# Side-chain swaps in a minibinder for an ATP-dependent RNA helicase

The starting design is a 71-residue minibinder that lays a helix and a strand against an ATP-dependent RNA helicase from Eumetazoa. The structures and binding effects described here are inferred by computation, and none has been measured.

Target sequence: MKELEERRHEIDVALVSKFSDFPISKRTIEGLTKAGYSSPTDIQKQGIAAALRGCDVLGAAKTGSGKTLAFLIPVIETLWRQKWSSIDGMGALIISPTRELAYQTFEVIVKVGSRHDLSAGLVIGGKNLKEEQSRISKTNIVVCTPGRLLQHMDETPNFECASLQVLVLDEADRILDMGFASTLNAIIENLPTERQTLLFSATQTKSVKDLARLSLKDPEYISVHENSKTSTPSRLTQNYVVCELPDK

Starting binder sequence: MSEDSKEDLEFMKRIVSLFIKDFKDDDDDDDDDVEIDIEELEKSFENDGVISIYMKNKKGRKKYIAIFFDR

Structure prediction before any mutation:
């Protein structure tokens, strides 16, 4: 445990080929292996390394890049290092733009966290805020959509996020494109200022940059291109024209 | 059933299956206190749009999930 902590500041990303090369807990390695994850992607290599050092992260990541593990592994490891348990309540909050992405993220938490004693909650709806708050207060990792989360903060007395250790803003450009800028600002105002924040976005729009200034402290910027080591457009960028055109 | 409701039900079933399997595949195959009433979970999903699952084994390992669907 102390050996893992010391190694977190000395990770040579170029030497990482397996998840077990990261200084992470045996429980997380076993969860990854059982779920069939063996080799980290480029965004995972850099994102995990930066986040394990305790830095805020601004990740330029597209759908399908593997960004979910890039933030989930550090979330789980942060709570494990602090011996987080169900009585400690919410330690991590992951904000997703859509129900579908939230489902995918939640499923990965269940798989990768299978060897941990961490509880998970998925909050994308419901009608009874009070009952919902009662159950959420017993969960350590919460995945949610921004509108439902703010509703809890505004309408539920003593909504408990004071112990939050990690905030994840997943696909921030999509969250902002959906009109949730003021919602995210209000959410962030309700969170502890002493936290780690991981922000992932496929594009670096002005609104994403404004959100980063609001939510991140001295972040490490992570951007990877599959076919490039030092510059400009990669084959992956061109193979999957990520079209943010409204399909409406 | 709507297309969203079908996705929610399929997701619920997948999560429950993973949750039970992971708990039973732990280092204790004498896990007699792992009993999930699938019919009751399906009723809770259909009636309230909510599931929660709590399990604890004899070694003190505990797992909890809660899902609030948009119903």
């Amino acid at each position: 445990m102390k050996e893992l902590e010391e190694r977190r500041h000395e990770i040579d990303v170029a030497l990482v080929s397996k998840f077990s090369d990261f200084p992470i807990s045996k429980r997380t390695i076993e969860g990854l292996t059982k779920a069939g994850y063996s080799s980290p992607t480029d965004i995972q290599k850099q994102g995990i390394a930066a986040a394990l050092r305790g830095c805020d992260v601004l990740g330029a990541a597209k759908t399908g890049s593997g960004k979910t593990l890039a933030f989930l592994i550090p979330v789980i490891e942060t709570l494990w290092r602090q011996k987080w348990s169900s009585i400690d309540g919410m330690g991590a909050l992951i904000i997703s733009p859509t129900r579908e992405l939230a489902y995918q993220t939640f499923e990965v938490i269940v798989k990768v966290g299978s060897r941990h004693d961490l509880s998970a909650g998925l909050v994308i709806g419901g009608k009874n805020l009070k009952e919902e708050q009662s159950r959420i207060s017993k969960t350590n990792i919460v995945v949610c959509t921004p509108g439902r989360l703010l509703q809890h903060m505004d309408e539920t007395p003593n909504f408990e996020c004071a112990s939050l250790q990690v905030l994840v803003l997943d696909e921030a450009d999509r969250i902002l494109d959906m009109g949730f800028a003021s919602t995210l600002n209000a959410i962030i105002e309700n969170l502890p200022t002493e936290r780690q924040t991981l922000l992932f976005s496929a594009t670096q729009t002005k609104s994403v940059k404004d959100l980063a200034r609001l939510s991140l402290k001295d972040p490490e910027y992570i951007s990877v291109h599959e076919n490039s080591k030092t510059s400009t457009p990669s084959r992956l960028t061109q193979n999957y024209v990520v079209c943010e055109l409204p399909d409406k | 059933m709507s297309e969203d409701s079908k996705e929610d039900l399929e997701f619920m079933k997948r999560i429950v299956s993973l949750f039970i399997k992971d708990f039973k595949d732990d280092d204790d195959d004498d896990d007699d206190d792992v009993e999930i009433d699938i019919e009751e979970l399906e009723k809770s999903f259909e009636n309230d749009g909510v599931i929660s699952i709590y399990m604890k084994n004899k070694k003190g390992r505990k797992k909890y999930i809660a899902i609030f669907f948009d119903r």

The binder's first helix runs along a target helix. Binder Asp4, Glu7 and Asp8 form salt bridges with target Arg99, while binder Phe11, Ile15 and Leu18 cover a surface that includes target Tyr103, Phe106, Glu107 and Lys111. Alongside, the binder's second strand pairs with an exposed target strand, with binder Tyr64, Ala66 and Phe68 making backbone hydrogen bonds along the stretch from target Ala120 to Gly125. This design is the first baseline, and any mutant that improves on the baseline replaces it.

(1) With tyrosine in place of Asp4 and glutamine in place of Ser52, the binder underperforms badly in silico. No reliable pose emerges. In the baseline, Asp4 of the first helix pairs with target Arg99, and Ser52 of the first strand hydrogen-bonds to target Arg135. Losing a charge or crowding a short hydrogen bond could each be responsible.

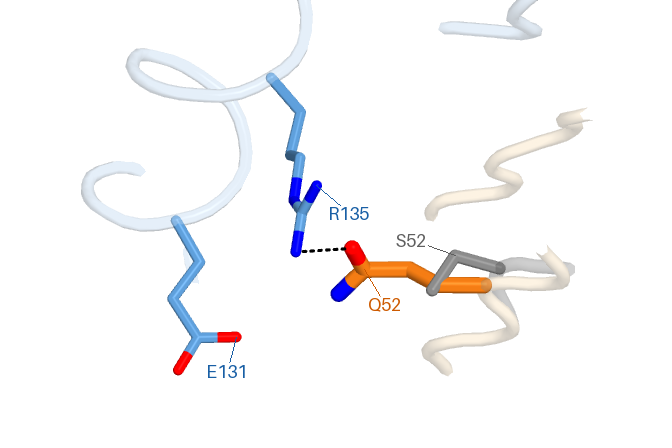
Glutamine in place of Ser52 near target Glu131 and Arg135, with the old side chain gray, the new one orange and target residues blue. Dashes in these pictures mark polar contacts in a single prediction; the text follows the consensus of the predictions, so the two can differ.

(2) Asparagine in place of Asp8 is computed to be unfavorable. The amide keeps the hydrogen bond to target Tyr103, but the salt bridge with target Arg99 becomes an ordinary hydrogen bond, and binder Arg14 stops packing against target Glu107. Since the two side chains are nearly the same shape, the negative charge is probably what matters.

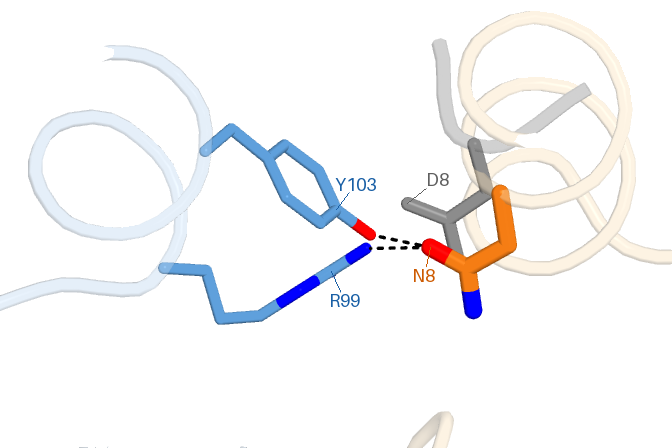
Asparagine in place of Asp8, with target Arg99 and Tyr103.

(3) Methionine in place of Phe11 is predicted to destabilize the complex. The phenyl ring reaches from the first helix to target Tyr103, Phe106 and Leu122, whereas methionine touches only Tyr103. Binder Ile15 and Phe19 find new contacts, but these apparently cannot replace a broad, rigid ring lying between the target's helix and strand.

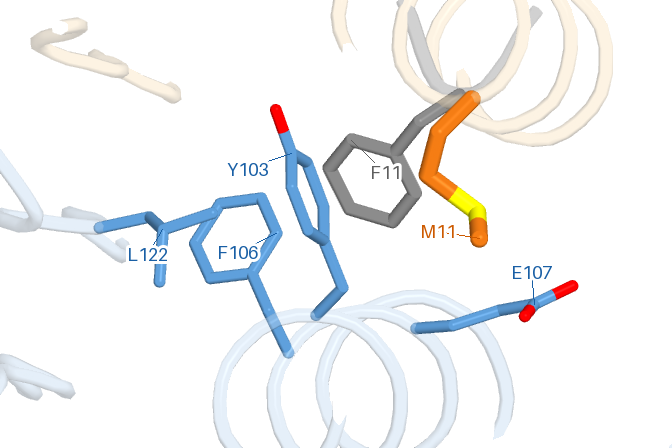
Methionine in place of Phe11, with target Tyr103, Phe106, Glu107 and Leu122.

(4) The mutant with isoleucine in place of Phe68 outperforms the baseline in silico and is carried forward. This strand position keeps its backbone bonds to target Leu122, Ile124 and Gly125 and its packing on Val123 and Glu132, but trades contact with Arg135 for Ile136. Target Arg135 now meets binder Ala66 and accepts a backbone hydrogen bond from binder Tyr64. Isoleucine is well suited to strands, and its smaller bulk may let the neighboring residues settle closer.

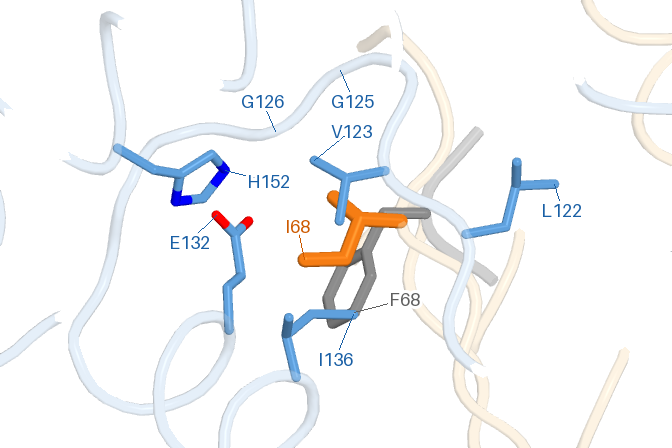
Isoleucine in place of Phe68, with target residues including Leu122, Val123, Glu132 and Ile136.

(5) Alanine in place of Arg14, together with valine in place of Ile65, gives a large predicted loss. The mutant cannot be placed on the target with confidence. Alanine cannot make the salt bridge from the first helix to target Glu107, and valine shortens a strand side chain that rests on target Phe106. The share of each swap is unknown.

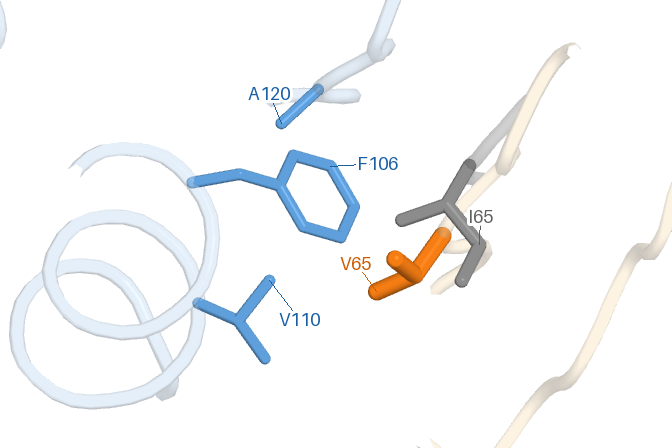
Valine in place of Ile65, with target Phe106, Val110 and Ala120.

(6) Glutamate in place of Asp22 is computed to be strongly unfavorable. Locally it looks attractive: the baseline aspartate, late in the first helix, only leans on target Ser114, while glutamate adds a salt bridge with Lys34, a hydrogen bond to Ser114 and packing on Lys111. Elsewhere, binder Glu7 loses target Arg99, binder Phe11 loses target Phe106, and binder Asp48 nears the like-charged target Glu131. A shift of the whole binder may be the cost, although the contacts do not fully explain so large a drop.

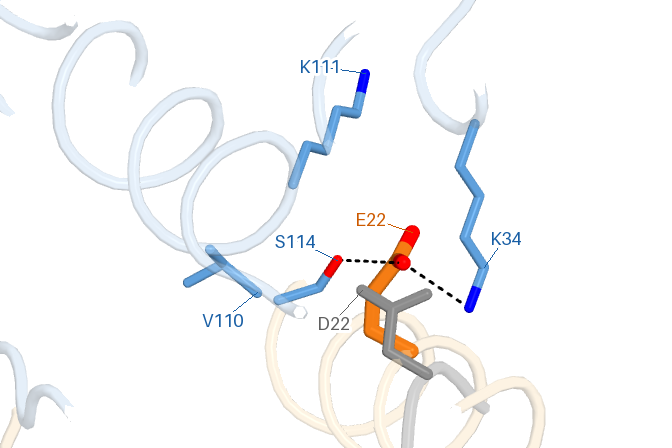
Glutamate in place of Asp22, with target Lys34, Val110, Lys111 and Ser114.

(7) A mutant carrying lysine in place of Arg14 and asparagine in place of Asp22 falls far below the baseline in silico. Its binding pose is unresolved. Lysine keeps the charge that faces target Glu107 but lacks arginine's flat, hydrogen-bonding head, and asparagine removes a negative charge near target Lys34 and Lys111. Both swaps look conservative, yet the pair is not tolerated.

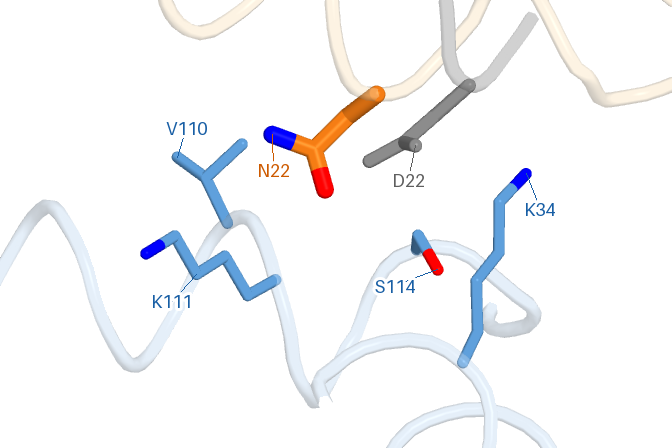
Asparagine in place of Asp22, with target Lys34, Val110, Lys111 and Ser114.

(8) Valine in place of Phe11 is predicted to destabilize the complex severely. Like methionine, it retains target Tyr103 and gives up Phe106 and Leu122, and binder Glu7 also loses its salt bridge with target Arg99. Valine is probably too short to span this site, and its branching is a poor fit for a helix.

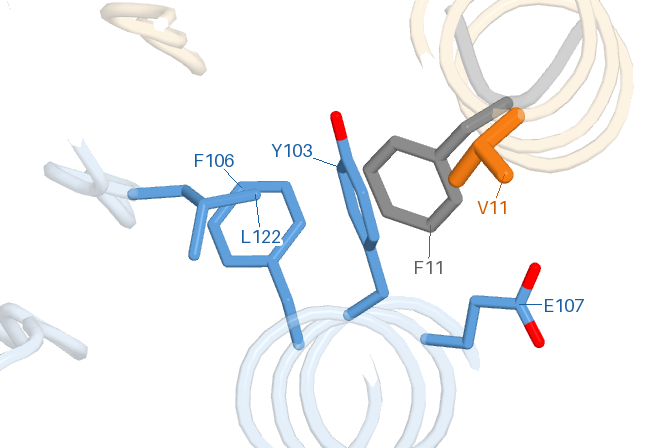
Valine in place of Phe11, with target Tyr103, Phe106, Glu107 and Leu122.

(9) Leucine in place of Phe11 brings a large predicted loss. There is no dependable model from which to read new contacts. Leucine is hydrophobic and comfortable in helices, so those properties alone seem insufficient. The ring's reach and flat shape against target Tyr103, Phe106 and Leu122 are the likelier requirement.

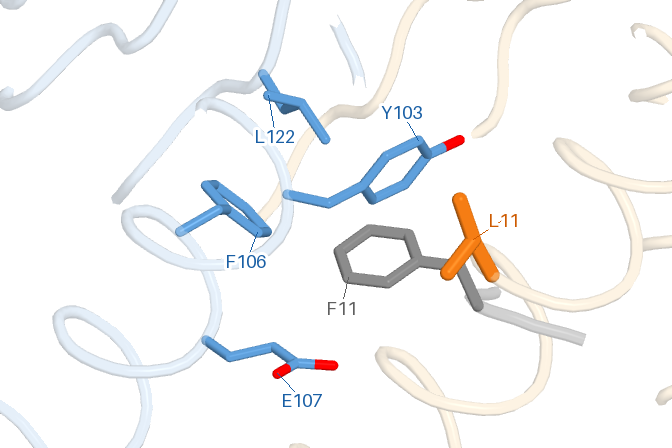
Leucine in place of Phe11, with target Tyr103, Phe106, Glu107 and Leu122.

(10) Combining glutamate in place of Asp22 with valine in place of Ile65 is computed to be highly unfavorable. The baseline contacts, with target Ser114 and Phe106 respectively, give way to an uncertain pose. The glutamate alone already causes a large predicted loss, so this mutant says little about valine beyond its failure to compensate.

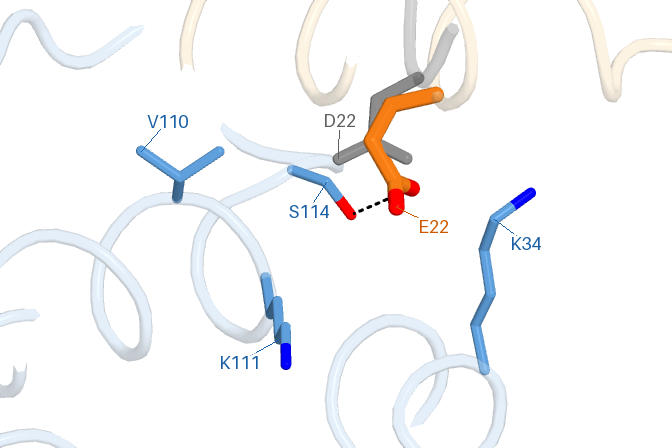
Glutamate in place of Asp22, shown with target Lys34, Val110, Lys111 and Ser114.

(11) With leucine in place of Phe19 and threonine in place of Ile67, the mutant underperforms by a wide margin in silico. It finds no convincing position on the target. Binder Phe19 only grazes target Val110, whereas binder Ile67 sits against target Phe106 and Leu122. A hydroxyl in that oily patch is a plausible cause, but the helix swap could also disturb the binder's own packing.

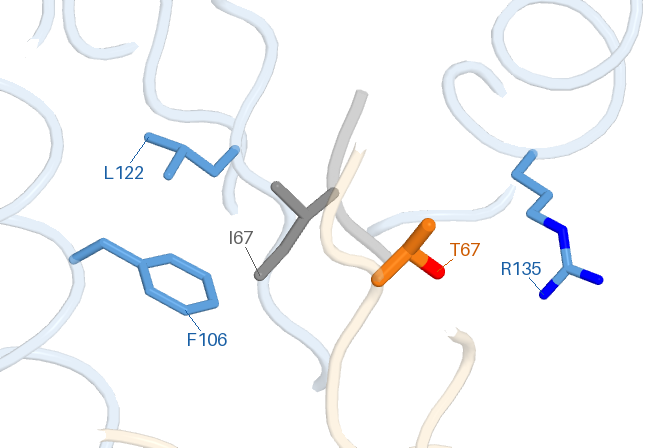
Threonine in place of Ile67, with target Phe106, Leu122 and Arg135.

(12) Tyrosine in place of Asp8 is predicted to destabilize the complex greatly. No trustworthy pose is obtained. The aspartate links target Arg99 and Tyr103, and tyrosine both removes its charge and adds a bulky ring. That extra bulk may be why it fares worse than asparagine does.

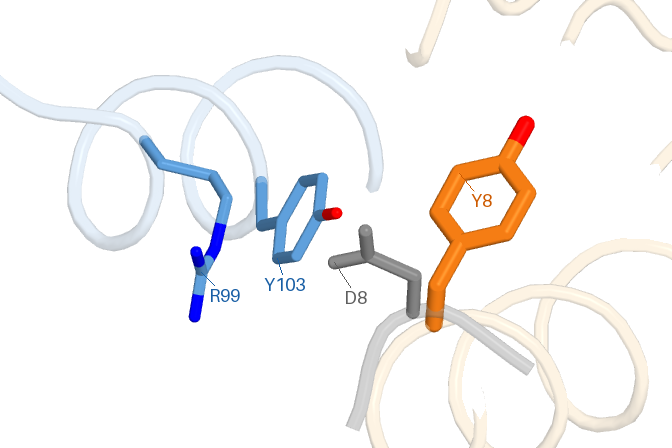
Tyrosine in place of Asp8, laid onto the earlier design's pose, with target Arg99 and Tyr103.

(13) Tyrosine in place of Asp22 and threonine in place of Asp48 yield a predicted gain, and this mutant becomes the baseline. Where aspartate touched only target Ser114, tyrosine also packs on Lys34, Ala35 and Lys111, hydrogen-bonds to the Lys34 backbone and uses its own backbone to bond with Arg115. Binder Ile15 gains contact with target Val110. Position 48, in the second helix, makes no lasting contact before or after, though the swap removes a negative charge. The contacts suggest that the ring is useful, but neither swap is tested alone.

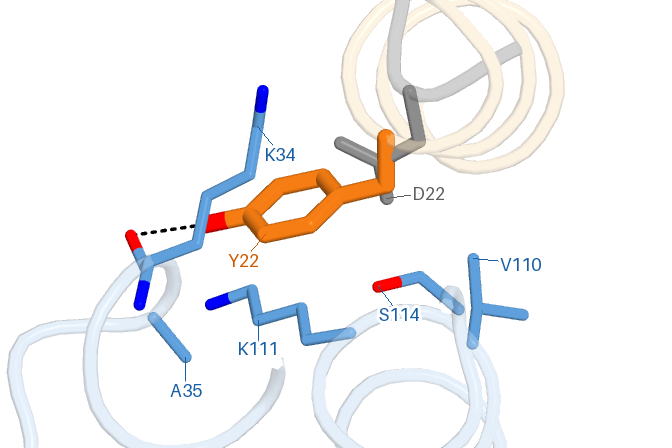
Tyrosine in place of Asp22, with target Lys34, Ala35, Val110, Lys111 and Ser114.

(14) Asparagine in place of Ala66 underperforms in silico. The strand keeps its backbone bonds to target Ala120 and Leu122, and the amide trades packing on target Arg135 for a hydrogen bond to Thr139. Neighboring binder Tyr64, however, loses its hold on target Arg135, Lys138 and Thr139. The larger polar side chain appears to displace more than it adds.

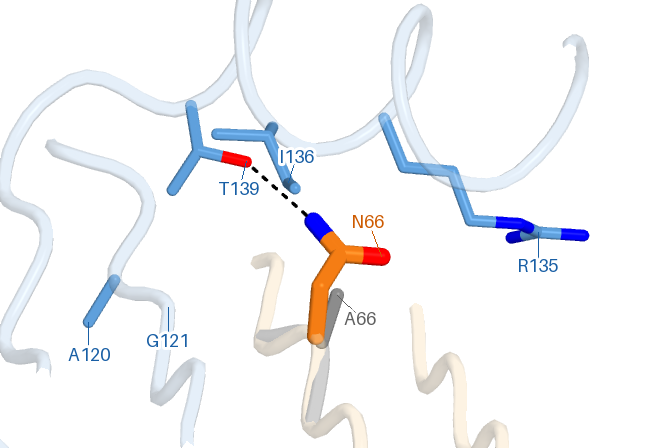
Asparagine in place of Ala66, with target Ala120, Gly121, Arg135, Ile136 and Thr139.

(15) Proline in place of Glu7, paired with phenylalanine in place of Tyr64, is computed to be very unfavorable. Proline forfeits the salt bridge with target Arg99 and may distort the first helix, where binder Asp4 also lets go of that arginine. Phenylalanine merely packs on target Arg135, without tyrosine's hydrogen bonds to the Arg135 and Ala120 backbones or its packing on Ser119, Lys138 and Thr139. Helix and strand both suffer, so neither swap can be singled out.

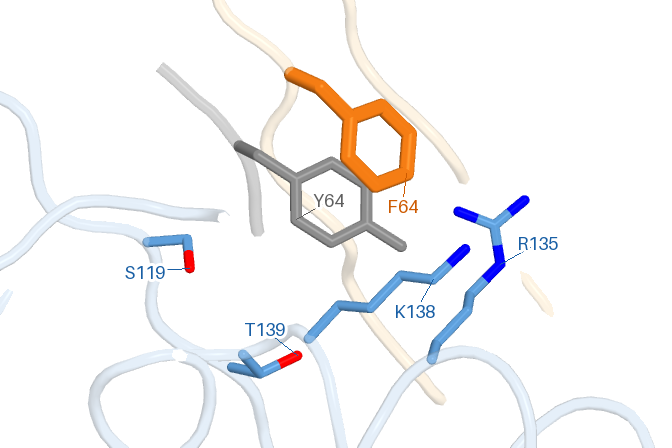
Phenylalanine in place of Tyr64, with target Ser119, Arg135, Lys138 and Thr139.

(16) Methionine in place of Phe11, now on the current baseline, gives a predicted loss. Here the ring contacts target Tyr103, Glu107 and Leu122, and methionine again keeps only Tyr103. Binder Ile15 moves onto Tyr103 at the expense of target Glu107 and Val110. The preference for phenylalanine thus holds in both backgrounds.

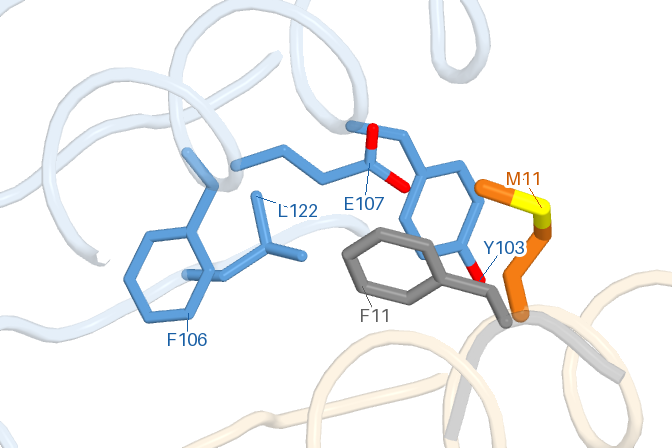
Methionine in place of Phe11, shown with target Tyr103, Phe106, Glu107 and Leu122.

(17) Asparagine in place of Asp8 with lysine in place of Tyr64 is predicted to destabilize the complex markedly. Asparagine again reduces the salt bridge with target Arg99 to a hydrogen bond, and binder Glu7 loses its own bridge there. Lysine only brushes target Ser119 and gives up tyrosine's other contacts, perhaps repelled by target Arg135 and Lys138. The loss exceeds that of asparagine alone, which implicates lysine, although the baselines differ.

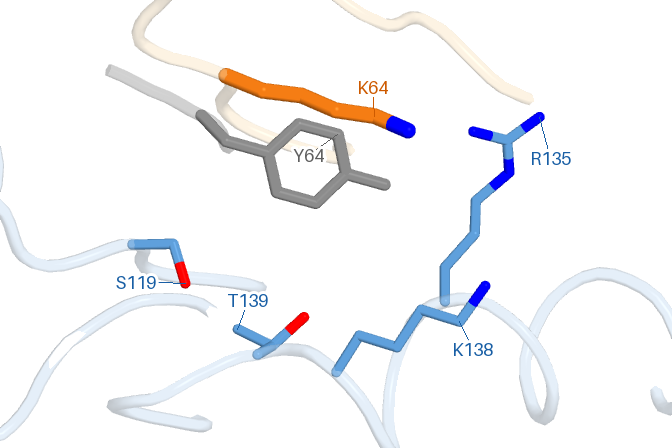
Lysine in place of Tyr64, with target Ser119, Arg135, Lys138 and Thr139.

The best design overall is mutant 13, which carries isoleucine in place of Phe68, tyrosine in place of Asp22 and threonine in place of Asp48. It far outperforms the starting design in silico, and its interface is modelled with confidence.

Final binder sequence: MSEDSKEDLEFMKRIVSLFIKYFKDDDDDDDDDVEIDIEELEKSFENTGVISIYMKNKKGRKKYIAIIFDR

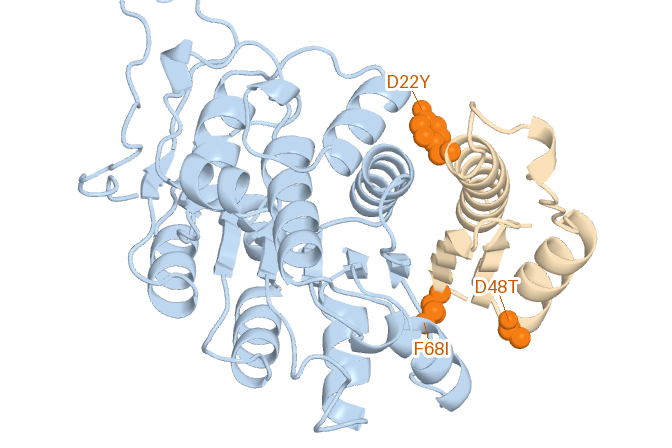
The whole final complex, with the target pale blue, the binder pale orange and the side chains that differ from the start as orange spheres.

The predictions favor a binder that grips the target's helix and its exposed strand together. On the binder helix, they favor acidic side chains around target Arg99, most clearly aspartate at position 8, and phenylalanine at position 11 to reach from target Tyr103 to Leu122. Arg14 opposite target Glu107 and Tyr22 beside target Lys34 and Ser114 belong to the best design, although the evidence for each comes from paired swaps.

On the binder strand, the predictions favor continuous backbone pairing, a small residue at position 66 and isoleucine over phenylalanine at position 68. Tyr64 and the isoleucines at 65 and 67, which both cover target Phe106, appear worth keeping, again on paired evidence. The choices computed to be unfavorable on their own are neutral or bulky replacements for Asp8, nonaromatic replacements for Phe11, glutamate at 22 and asparagine at 66. The last two suggest avoiding a new polar contact when it comes at the price of established contacts elsewhere.